Interviewer: A tryptophan on a helix lies in the middle of this site, in a calponin-homology domain of mouse filamin-B.

The target is: KIQQNTFTRWCNEHLKCVNKRIGNLQTDLSDGLRLIALLEVLSQKRMHHKYHQRPTFRQMKLENVSVALEFLDHESIKLVSIDSKAIVDGNLKLILGLVWTLILHYS

The starting 67-residue minibinder is: NETRAFGLIMYQSMDRFPELGVSREFREELREALENNDYEKIDELFDEFEPKFAAYLERRLRRLRRQ

The two are predicted to dock like this:
């Protein structure tokens, strides 16, 4: 019942400039890379910490998403019940909540 | 709870996007549902709200493409 198509298109409009695309919002943010790319485009800033360019293991994915969430904390963006595990494990409601929060802040 | 988190985000968006045309009555129903942890009601309100938000984002995406 959650309309993810529009949220996905919003993300992709911003990701165009870095030649990245989300096909499935529930799963495609799990490694953190497209989330980080989106945040850098939206903010016009870089992550504060290094992250894994090829995150093959779950722990690497968790670390990448944590870099992104820490960045949002530095931007004073308050997240409601969203953590790295929710993103990596594909919790659709919490992922849509994250994207909605980004729309609110960066619109 | 995921539903409550989503409801809070939905509630915050109503002040930010007044062009969505959400009534004061709808906003008060959502506030009450959040206070009472009425997750079924929150889901019902989201189902009503989501198409309006989606339509707004579609119009905004059209403007972005023209730039």
């Amino acid at each position: 019942k959650i309309q993810q198509n529009t949220f996905t298109r919003w993300c992709n409009e911003h990701l165009k400039c870095v030649n990245k695309r989300i096909g499935n919002l529930q799963t495609d943010l799990s490694d953190g890379l497209r989330l980080i790319a989106l945040l850098e485009v939206l903010s016009q800033k870089r992550m504060h910490h290094k992250y894994h360019q090829r995150p093959t293991f779950r722990q690497m994915k968790l670390e990448n998403v944590s870099v992104a969430l820490e960045f949002l904390d530095h931007e004073s963006i308050k997240l409601v019940s969203i953590d790295s595990k929710a993103i990596v494990d594909g919790n659709l409601k919490l992922i849509l909540g994250l994207v909605w929060t980004l729309i609110l802040h960066y619109s | 709870n995921e539903t409550r988190a989503f409801g809070l985000i939905m509630y915050q968006s109503m002040d930010r996007f007044p062009e969505l045309g959400v009534s004061r009555e709808f906003r008060e129903e959502l506030r009450e549902a959040l206070e009472n942890n009425d997750y079924e009601k929150i889901d019902e309100l989201f189902d009503e709200f989501e198409p309006k938000f989606a339509a707004y984002l579609e119009r905004r995406l059209r403007r972005l493409r023209r730039q």

How do they meet?

Designer: The binder's first and third helices flank target Trp100, and the third continues toward target Arg9 and Glu13. Every structure and outcome here is computed, and none is measured.

Interviewer: Does a binder with methionine in place of both Glu2 and Leu8, and leucine in place of Phe53, hold on more strongly?

Designer: No, predicted binding gets weaker. Originally, Glu2 hydrogen-bonds to target Asn91, Leu8 touches target Val80, and Phe53 meets target Phe7, Trp100 and Ile103. Losing that ring may matter, but the mutant cannot be placed reliably.

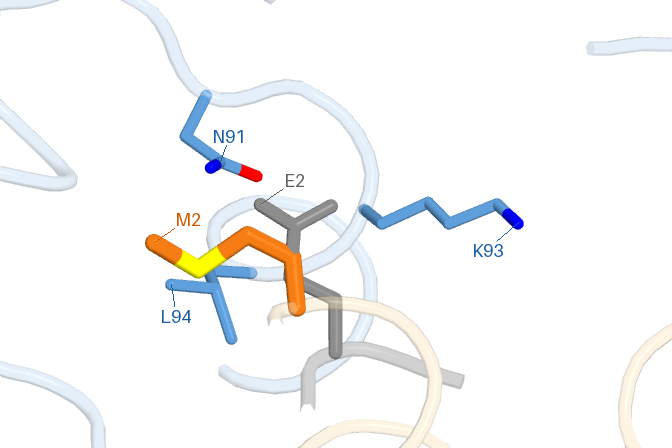
Methionine (orange) in place of Glu2 (gray), with target Asn91, Lys93 and Leu94 (blue). These views use one predicted model apiece and draw its polar contacts as dashes; the text goes by what most predictions agree on, which may be fewer bonds.

Interviewer: Tell me what tyrosine in place of both Ala5 and Ser13, valine in place of Glu50 and aspartate in place of Glu58 do to affinity.

Designer: They lower predicted affinity. Ala5 lies against target Val80, and Ser13 against target Trp100 and Leu104, so tyrosines may crowd the interface. Without a trustworthy binding geometry, that remains a guess.

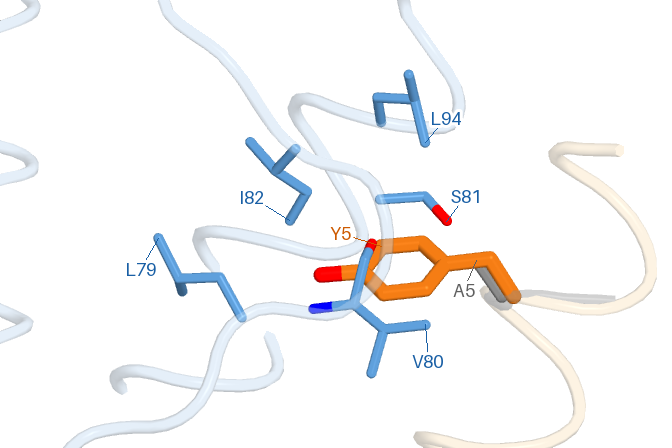
Tyrosine in place of Ala5, overlaid on the earlier design's pose, with target Val80 and Leu94.

Interviewer: With leucine in place of Ile9, arginine in place of Gln12 and leucine in place of Ala54, would binding suffer?

Designer: No, predicted binding would improve greatly, making this mutant the current lead. Leu54 rests against target Gln3 and Thr6, which alanine only grazes. Arg12 newly reaches target Leu104, and Leu9 stays on target Trp100. Binder Ser13, Arg16 and Glu58 also gain hydrogen bonds to the target. Fuller packing from both helices probably helps, though no single substitution can take the credit.

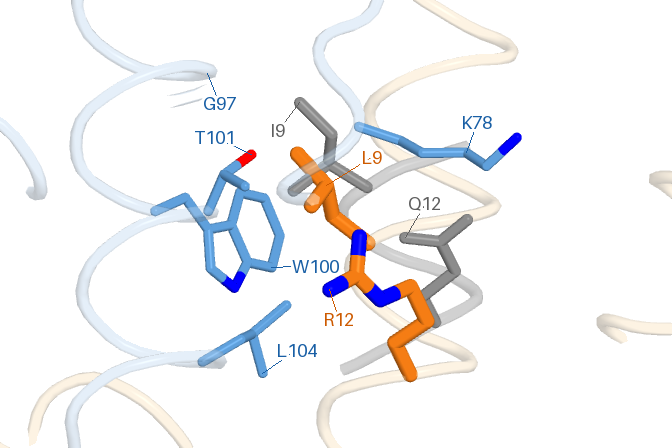
Leucine in place of Ile9 and arginine in place of Gln12, with target Trp100 and Leu104.

Interviewer: Do methionine in place of Glu50 and isoleucine in place of Leu61 strengthen the hold?

Designer: Yes, modelled binding strengthens, and this becomes the current lead. Position 50, in the third helix, trades target Lys1 for Gln3 and Trp100, plausibly because a flexible nonpolar chain suits the indole ring. Ile61 keeps leucine's target partners, Arg9, Trp10 and Glu13.

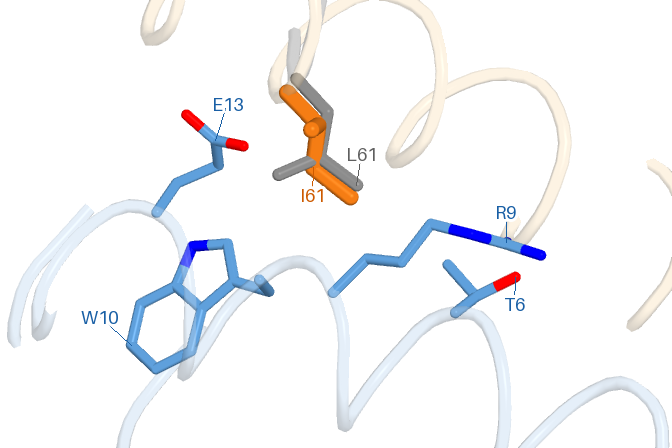
Isoleucine in place of Leu61, with target Arg9, Trp10 and Glu13.

Interviewer: What happens to affinity with methionine in place of Ser13, tyrosine in place of Phe46 and aspartate in place of Glu58?

Designer: It is predicted to fall sharply. Hydrogen bonds to target Trp100 and Thr6 disappear, and binder Met10 leaves that tryptophan. Tyr46 gains a hydrogen bond to target Gln3, apparently too little compensation.

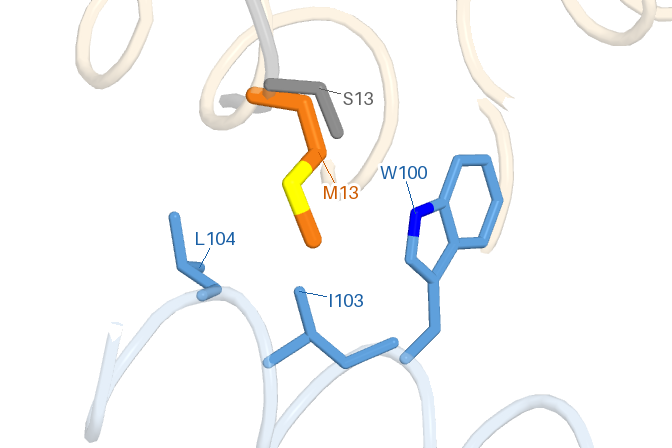
Methionine in place of Ser13, with target Trp100, Ile103 and Leu104.

Interviewer: Would binding suffer with valine in place of Leu54 and glycine in place of Leu64?

Designer: No, it is expected to hold about steady, so the current lead stays. Val54 still covers target Ile2, Gln3 and Thr6. Gly64 gives up target Glu13 and His14, suggesting those contacts near the helix end contribute little.

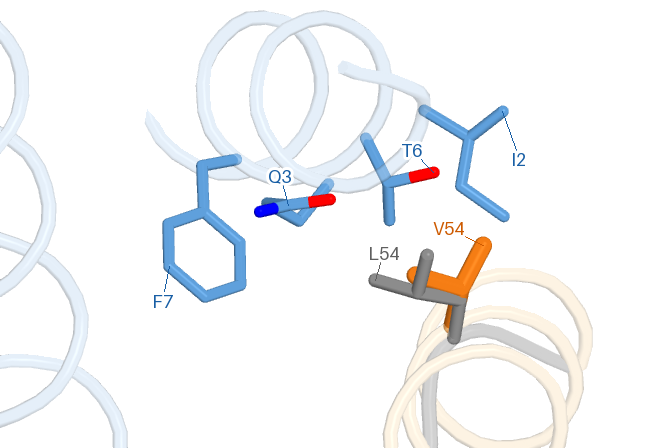
Valine in place of Leu54, with target Ile2, Gln3 and Thr6.

Interviewer: Do serine in place of Phe49 and glutamine in place of Leu54 strengthen binding?

Designer: No, computed binding gets much weaker. Ser49 loses the ring's contact with target Trp100, and binder Phe6 and Met10 lose theirs too. Gln54 only skims target Gln3 and Thr6. Polar side chains seem poor replacements for this nonpolar packing.

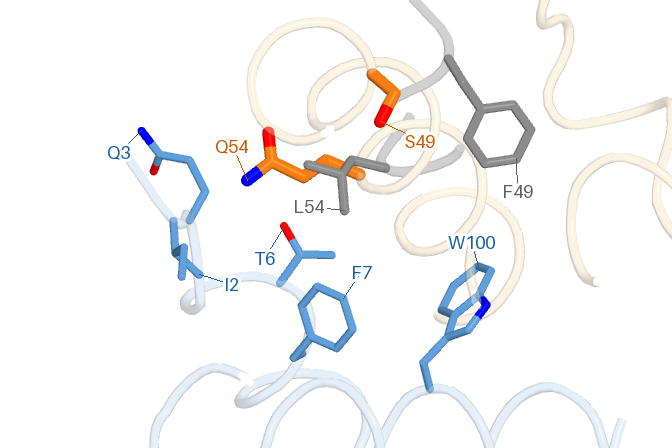
Glutamine in place of Leu54 and serine in place of Phe49, with target Gln3, Thr6 and Trp100.

Interviewer: Tell me how affinity responds to proline in place of Arg12, glutamine in place of Met50 and alanine in place of Leu57.

Designer: It drops steeply in the prediction. Pro12 loses target Leu104, Gln50 loses target Trp100, and Ala57 keeps target Phe7 but not Thr6 or Ile103. Proline may also distort the first helix, where Ala5 and Leu9 shed contacts.

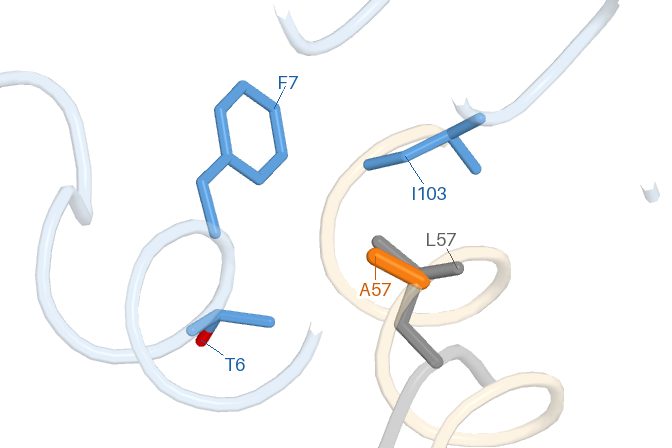
Alanine in place of Leu57, with target Thr6, Phe7 and Ile103.

Interviewer: If the binder had alanine in place of Ser13 and leucine in place of Arg65, would binding suffer?

Designer: Yes, predicted binding would suffer badly. Alanine lacks the hydroxyl that hydrogen-bonds to target Trp100. Leu65 still touches target Glu13 but cannot form arginine's salt bridge. Either loss could be responsible.

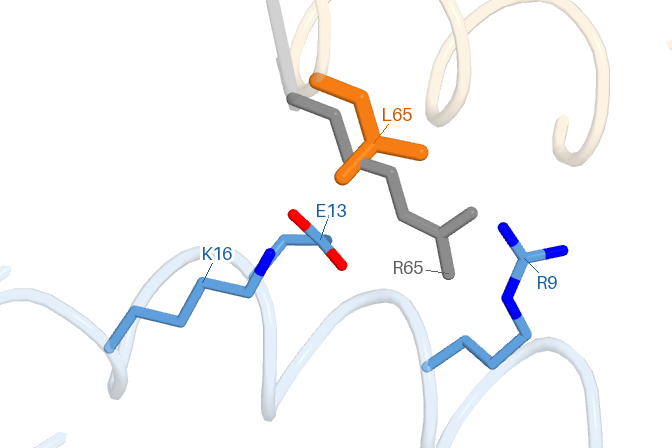
Leucine in place of Arg65, with target Arg9, Glu13 and Lys16.

Interviewer: Do tryptophan in place of Phe6 and threonine in place of Phe17 tighten the hold?

Designer: No, modelled binding weakens. Trp6 adds a hydrogen bond to the backbone of target Lys93. In the binder's loop, however, Phe17 covers target Leu104 and Ser107, whereas threonine hardly reaches the leucine. That loss may outweigh the gain.

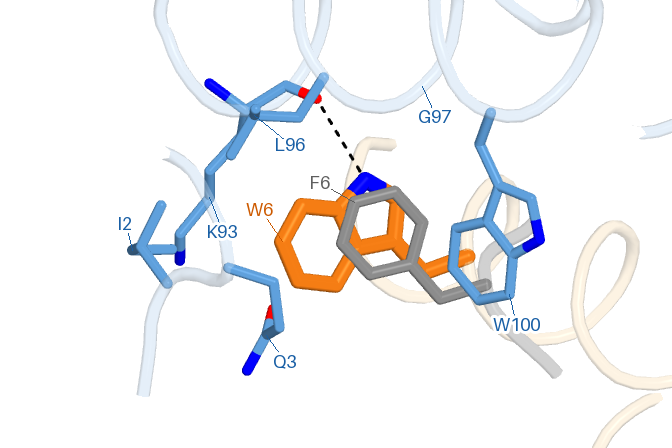
Tryptophan in place of Phe6, with target Lys93, Leu96 and Trp100.

Interviewer: What do methionine in place of both Arg12 and Arg16, and alanine in place of Met50, do to affinity?

Designer: They greatly lower computed affinity. Both new methionines keep target Leu104, but Met16 cannot make arginine's hydrogen bond to the backbone of target Ser107. Ala50 falls short of target Gln3 and Trp100, possibly leaving a gap.

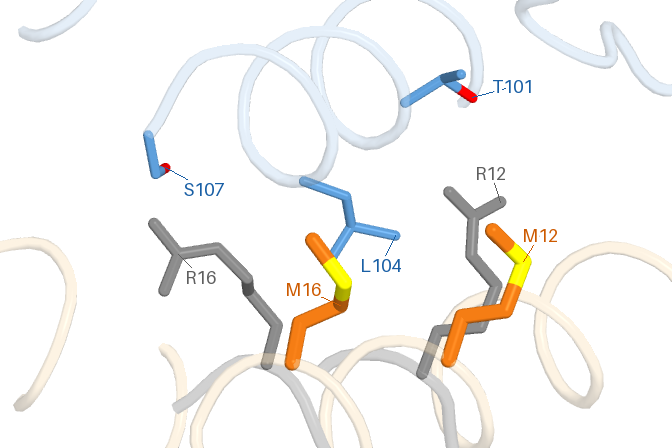
Methionine in place of Arg16 and Arg12, with target Leu104 and Ser107.

Interviewer: Would leucine in place of Glu2, methionine in place of Leu57 and glutamine in place of Glu58 hurt binding?

Designer: No, predicted binding stays roughly level, and the current lead stands. Leu2 keeps target Lys93, while Met57 keeps target Ile103 and trades Thr6 and Phe7 for Trp10. Gln58 loses the salt bridge to target Arg9 and the hydrogen bond to target Thr6, so these seem dispensable or offset.

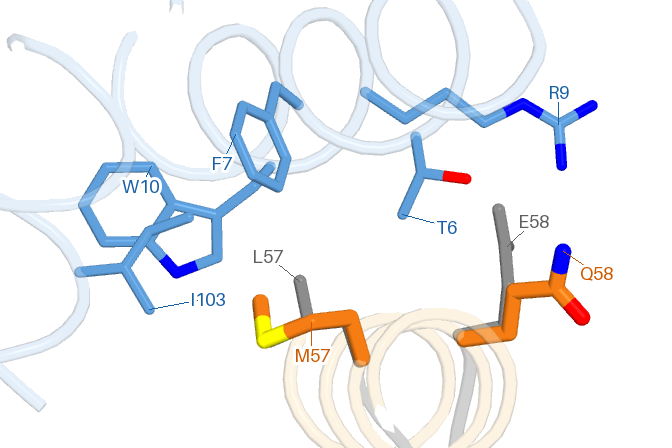
Methionine in place of Leu57 and glutamine in place of Glu58, with target Thr6, Arg9 and Ile103.

Interviewer: Is binding stronger with leucine in place of both Glu2 and Arg65, and alanine in place of both Ser13 and Leu54?

Designer: No, it is predicted to be far weaker. The hydrogen bond to target Trp100 and the salt bridge to target Glu13 again vanish together. Ala54 also seems too short to cover target Ile2, Gln3 and Thr6.

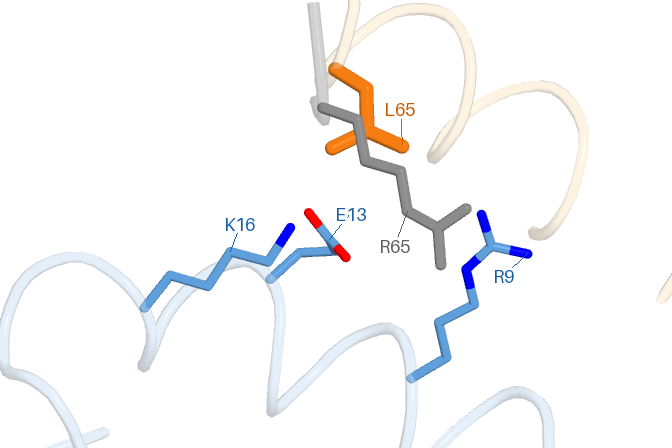
Leucine in place of Arg65, with target Arg9, Glu13 and Lys16.

Interviewer: Tell me what lysine in place of Leu9, glutamate in place of Arg16 and isoleucine in place of Leu54 do to affinity.

Designer: They lower modelled affinity sharply. Lys9 touches more of the target, but brings a charge against nonpolar Trp100 and Leu104 there, where shedding water is probably costly. Glu16 loses the hydrogen bond to target Ser107, while Ile54 keeps leucine's partners.

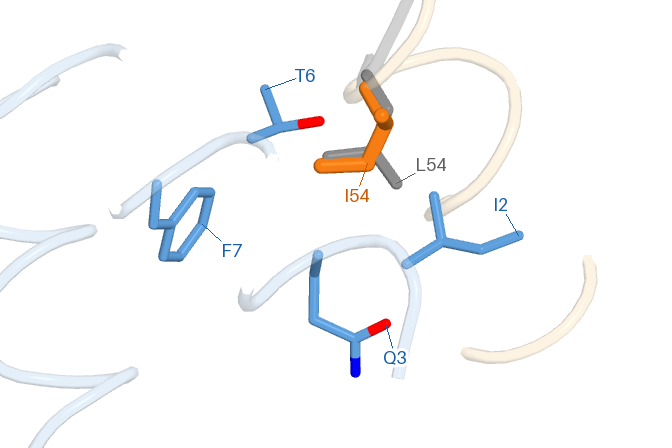
Isoleucine in place of Leu54, with target Ile2, Gln3 and Thr6.

Interviewer: With phenylalanine in place of Ser13 and serine in place of Leu54, would binding suffer?

Designer: Yes, a large loss is expected. Phe13 leans on target Trp100 and Leu104 but offers no hydroxyl for hydrogen bonding. Ser54 merely brushes target Ile2, Gln3 and Thr6, so both helices may fit less well.

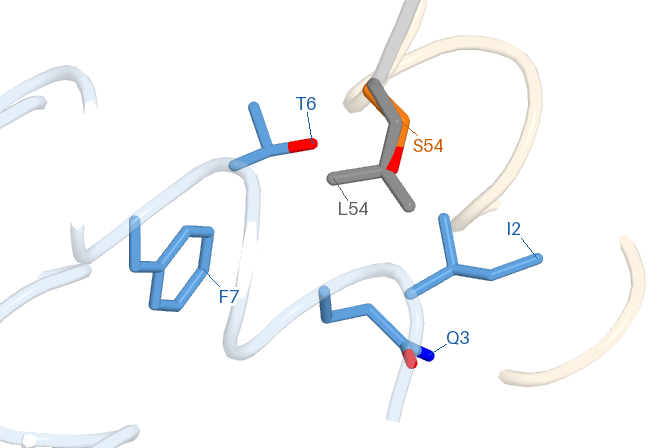
Serine in place of Leu54, with target Ile2, Gln3 and Thr6.

Interviewer: Do isoleucine in place of Met10, histidine in place of Arg16, aspartate in place of Met50 and phenylalanine in place of Leu54 strengthen binding?

Designer: No, predicted binding gets much weaker. Both methionines touch target Trp100 in the current lead. A charge at 50 or crowding at 54 could be harmful, but the mutant's placement is too uncertain to tell.

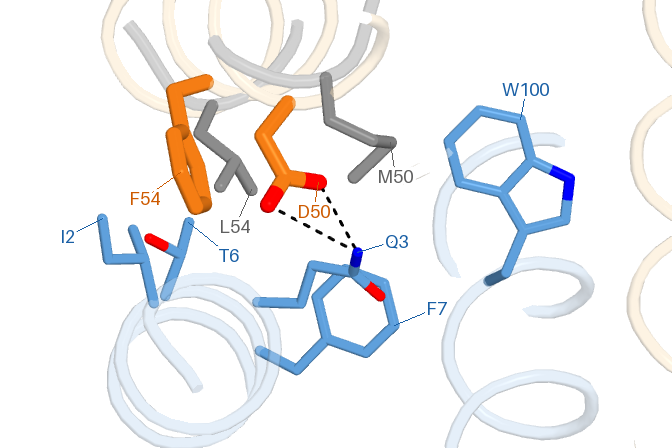
Phenylalanine in place of Leu54 and aspartate in place of Met50, with target Gln3, Thr6 and Trp100.

Interviewer: What happens to affinity with leucine in place of Arg31, methionine in place of Tyr56, aspartate in place of Arg62 and asparagine in place of Arg66?

Designer: Computed affinity rises, and this mutant becomes the current lead. None of the old residues touches the target consistently, and among the new ones only Asp62 does, forming a salt bridge with target Arg9. Better charge matching is a plausible cause, though the other substitutions may contribute indirectly.

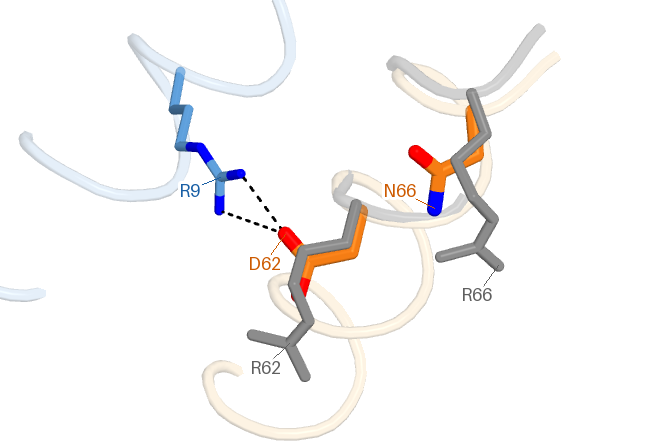
Aspartate in place of Arg62 and asparagine in place of Arg66, with target Arg9.

Interviewer: Would binding suffer with lysine in place of Phe46 and leucine in place of Arg65?

Designer: Yes, modelled binding would suffer. Lys46 loses the ring's contact with target Trp100. Leu65 stays on target Glu13 and removes a positive charge near target Arg9, so the lost aromatic packing seems the likelier cause.

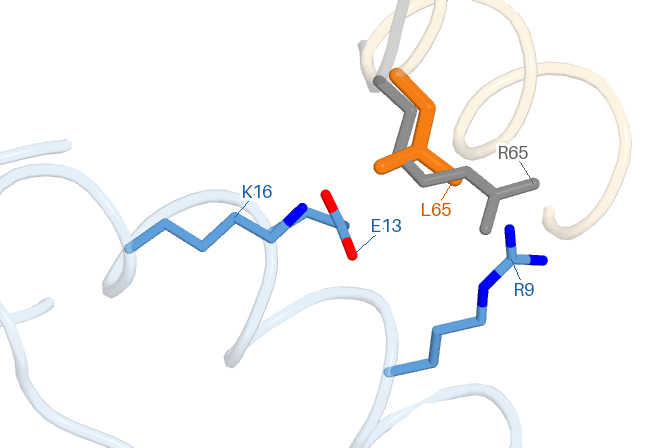
Leucine in place of Arg65, with target Arg9, Glu13 and Lys16.

Interviewer: Do histidine in place of Asn1, tryptophan in place of Glu2, glutamine in place of Met10 and methionine in place of Phe53 strengthen the hold?

Designer: No, predicted binding weakens greatly. Position 1 offers little contact either way, Trp2 loses target Leu94, and Met53 loses target Phe7. Gln10 still meets target Trp100, but its polar amide may suit that ring less well.

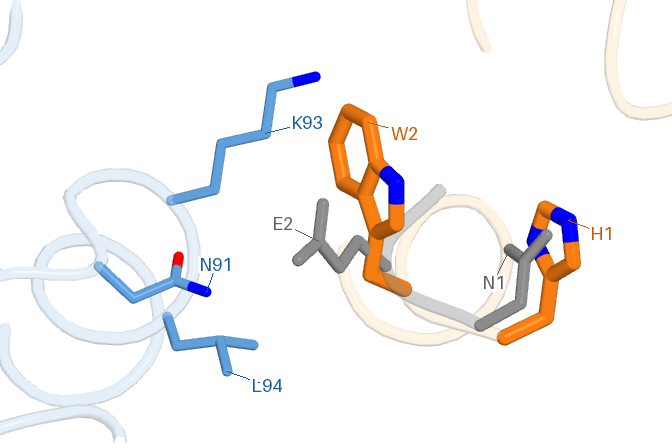
Tryptophan in place of Glu2 and histidine in place of Asn1, with target Asn91, Lys93 and Leu94.

Interviewer: Which design comes out best overall?

Designer: The current lead, with a confidently modelled interface and far better predicted binding than the start. It carries forward Leu9, Arg12, Leu31, Met50, Leu54, Met56, Ile61, Asp62 and Asn66.

Its sequence is: NETRAFGLLMYRSMDRFPELGVSREFREELLEALENNDYEKIDELFDEFMPKFLAMLERRIDRLRNQ

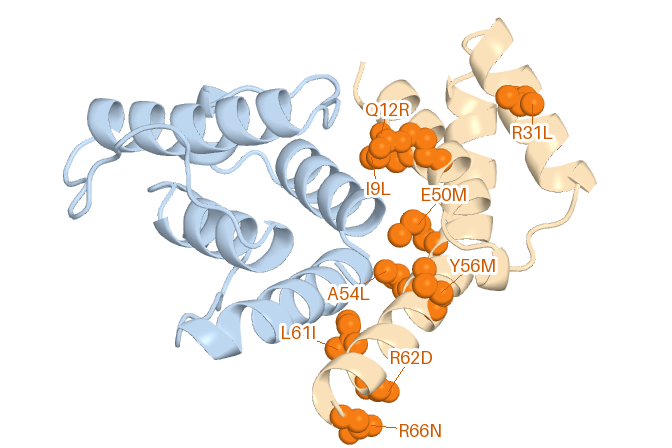
The final complex, with the target pale blue, the binder pale orange and side chains that differ from the start as orange spheres.

Interviewer: What does this target want from a binder?

Designer: The predictions favor a nonpolar enclosure for target Trp100, built from binder Phe6, Leu9, Met10, Phe46, Phe49, Met50 and Phe53, with the small Ser13 supplying a hydrogen bond. Beside it, binder Arg12, Arg16 and Phe17 cover target Leu104, and Arg16 bonds to the backbone of target Ser107.

Along the third helix, they favor a medium aliphatic residue at 54, such as leucine or valine, nonpolar residues at 57 and 61, and an acid at 62 facing target Arg9. Binder positions 58 and 64 look more forgiving.

They argue against charged or polar replacements in the nonpolar enclosure, losing the serine at 13, proline in the first helix, and very small or polar residues at 50 and 54. Because the substitutions come in groups, each of these preferences is an inference.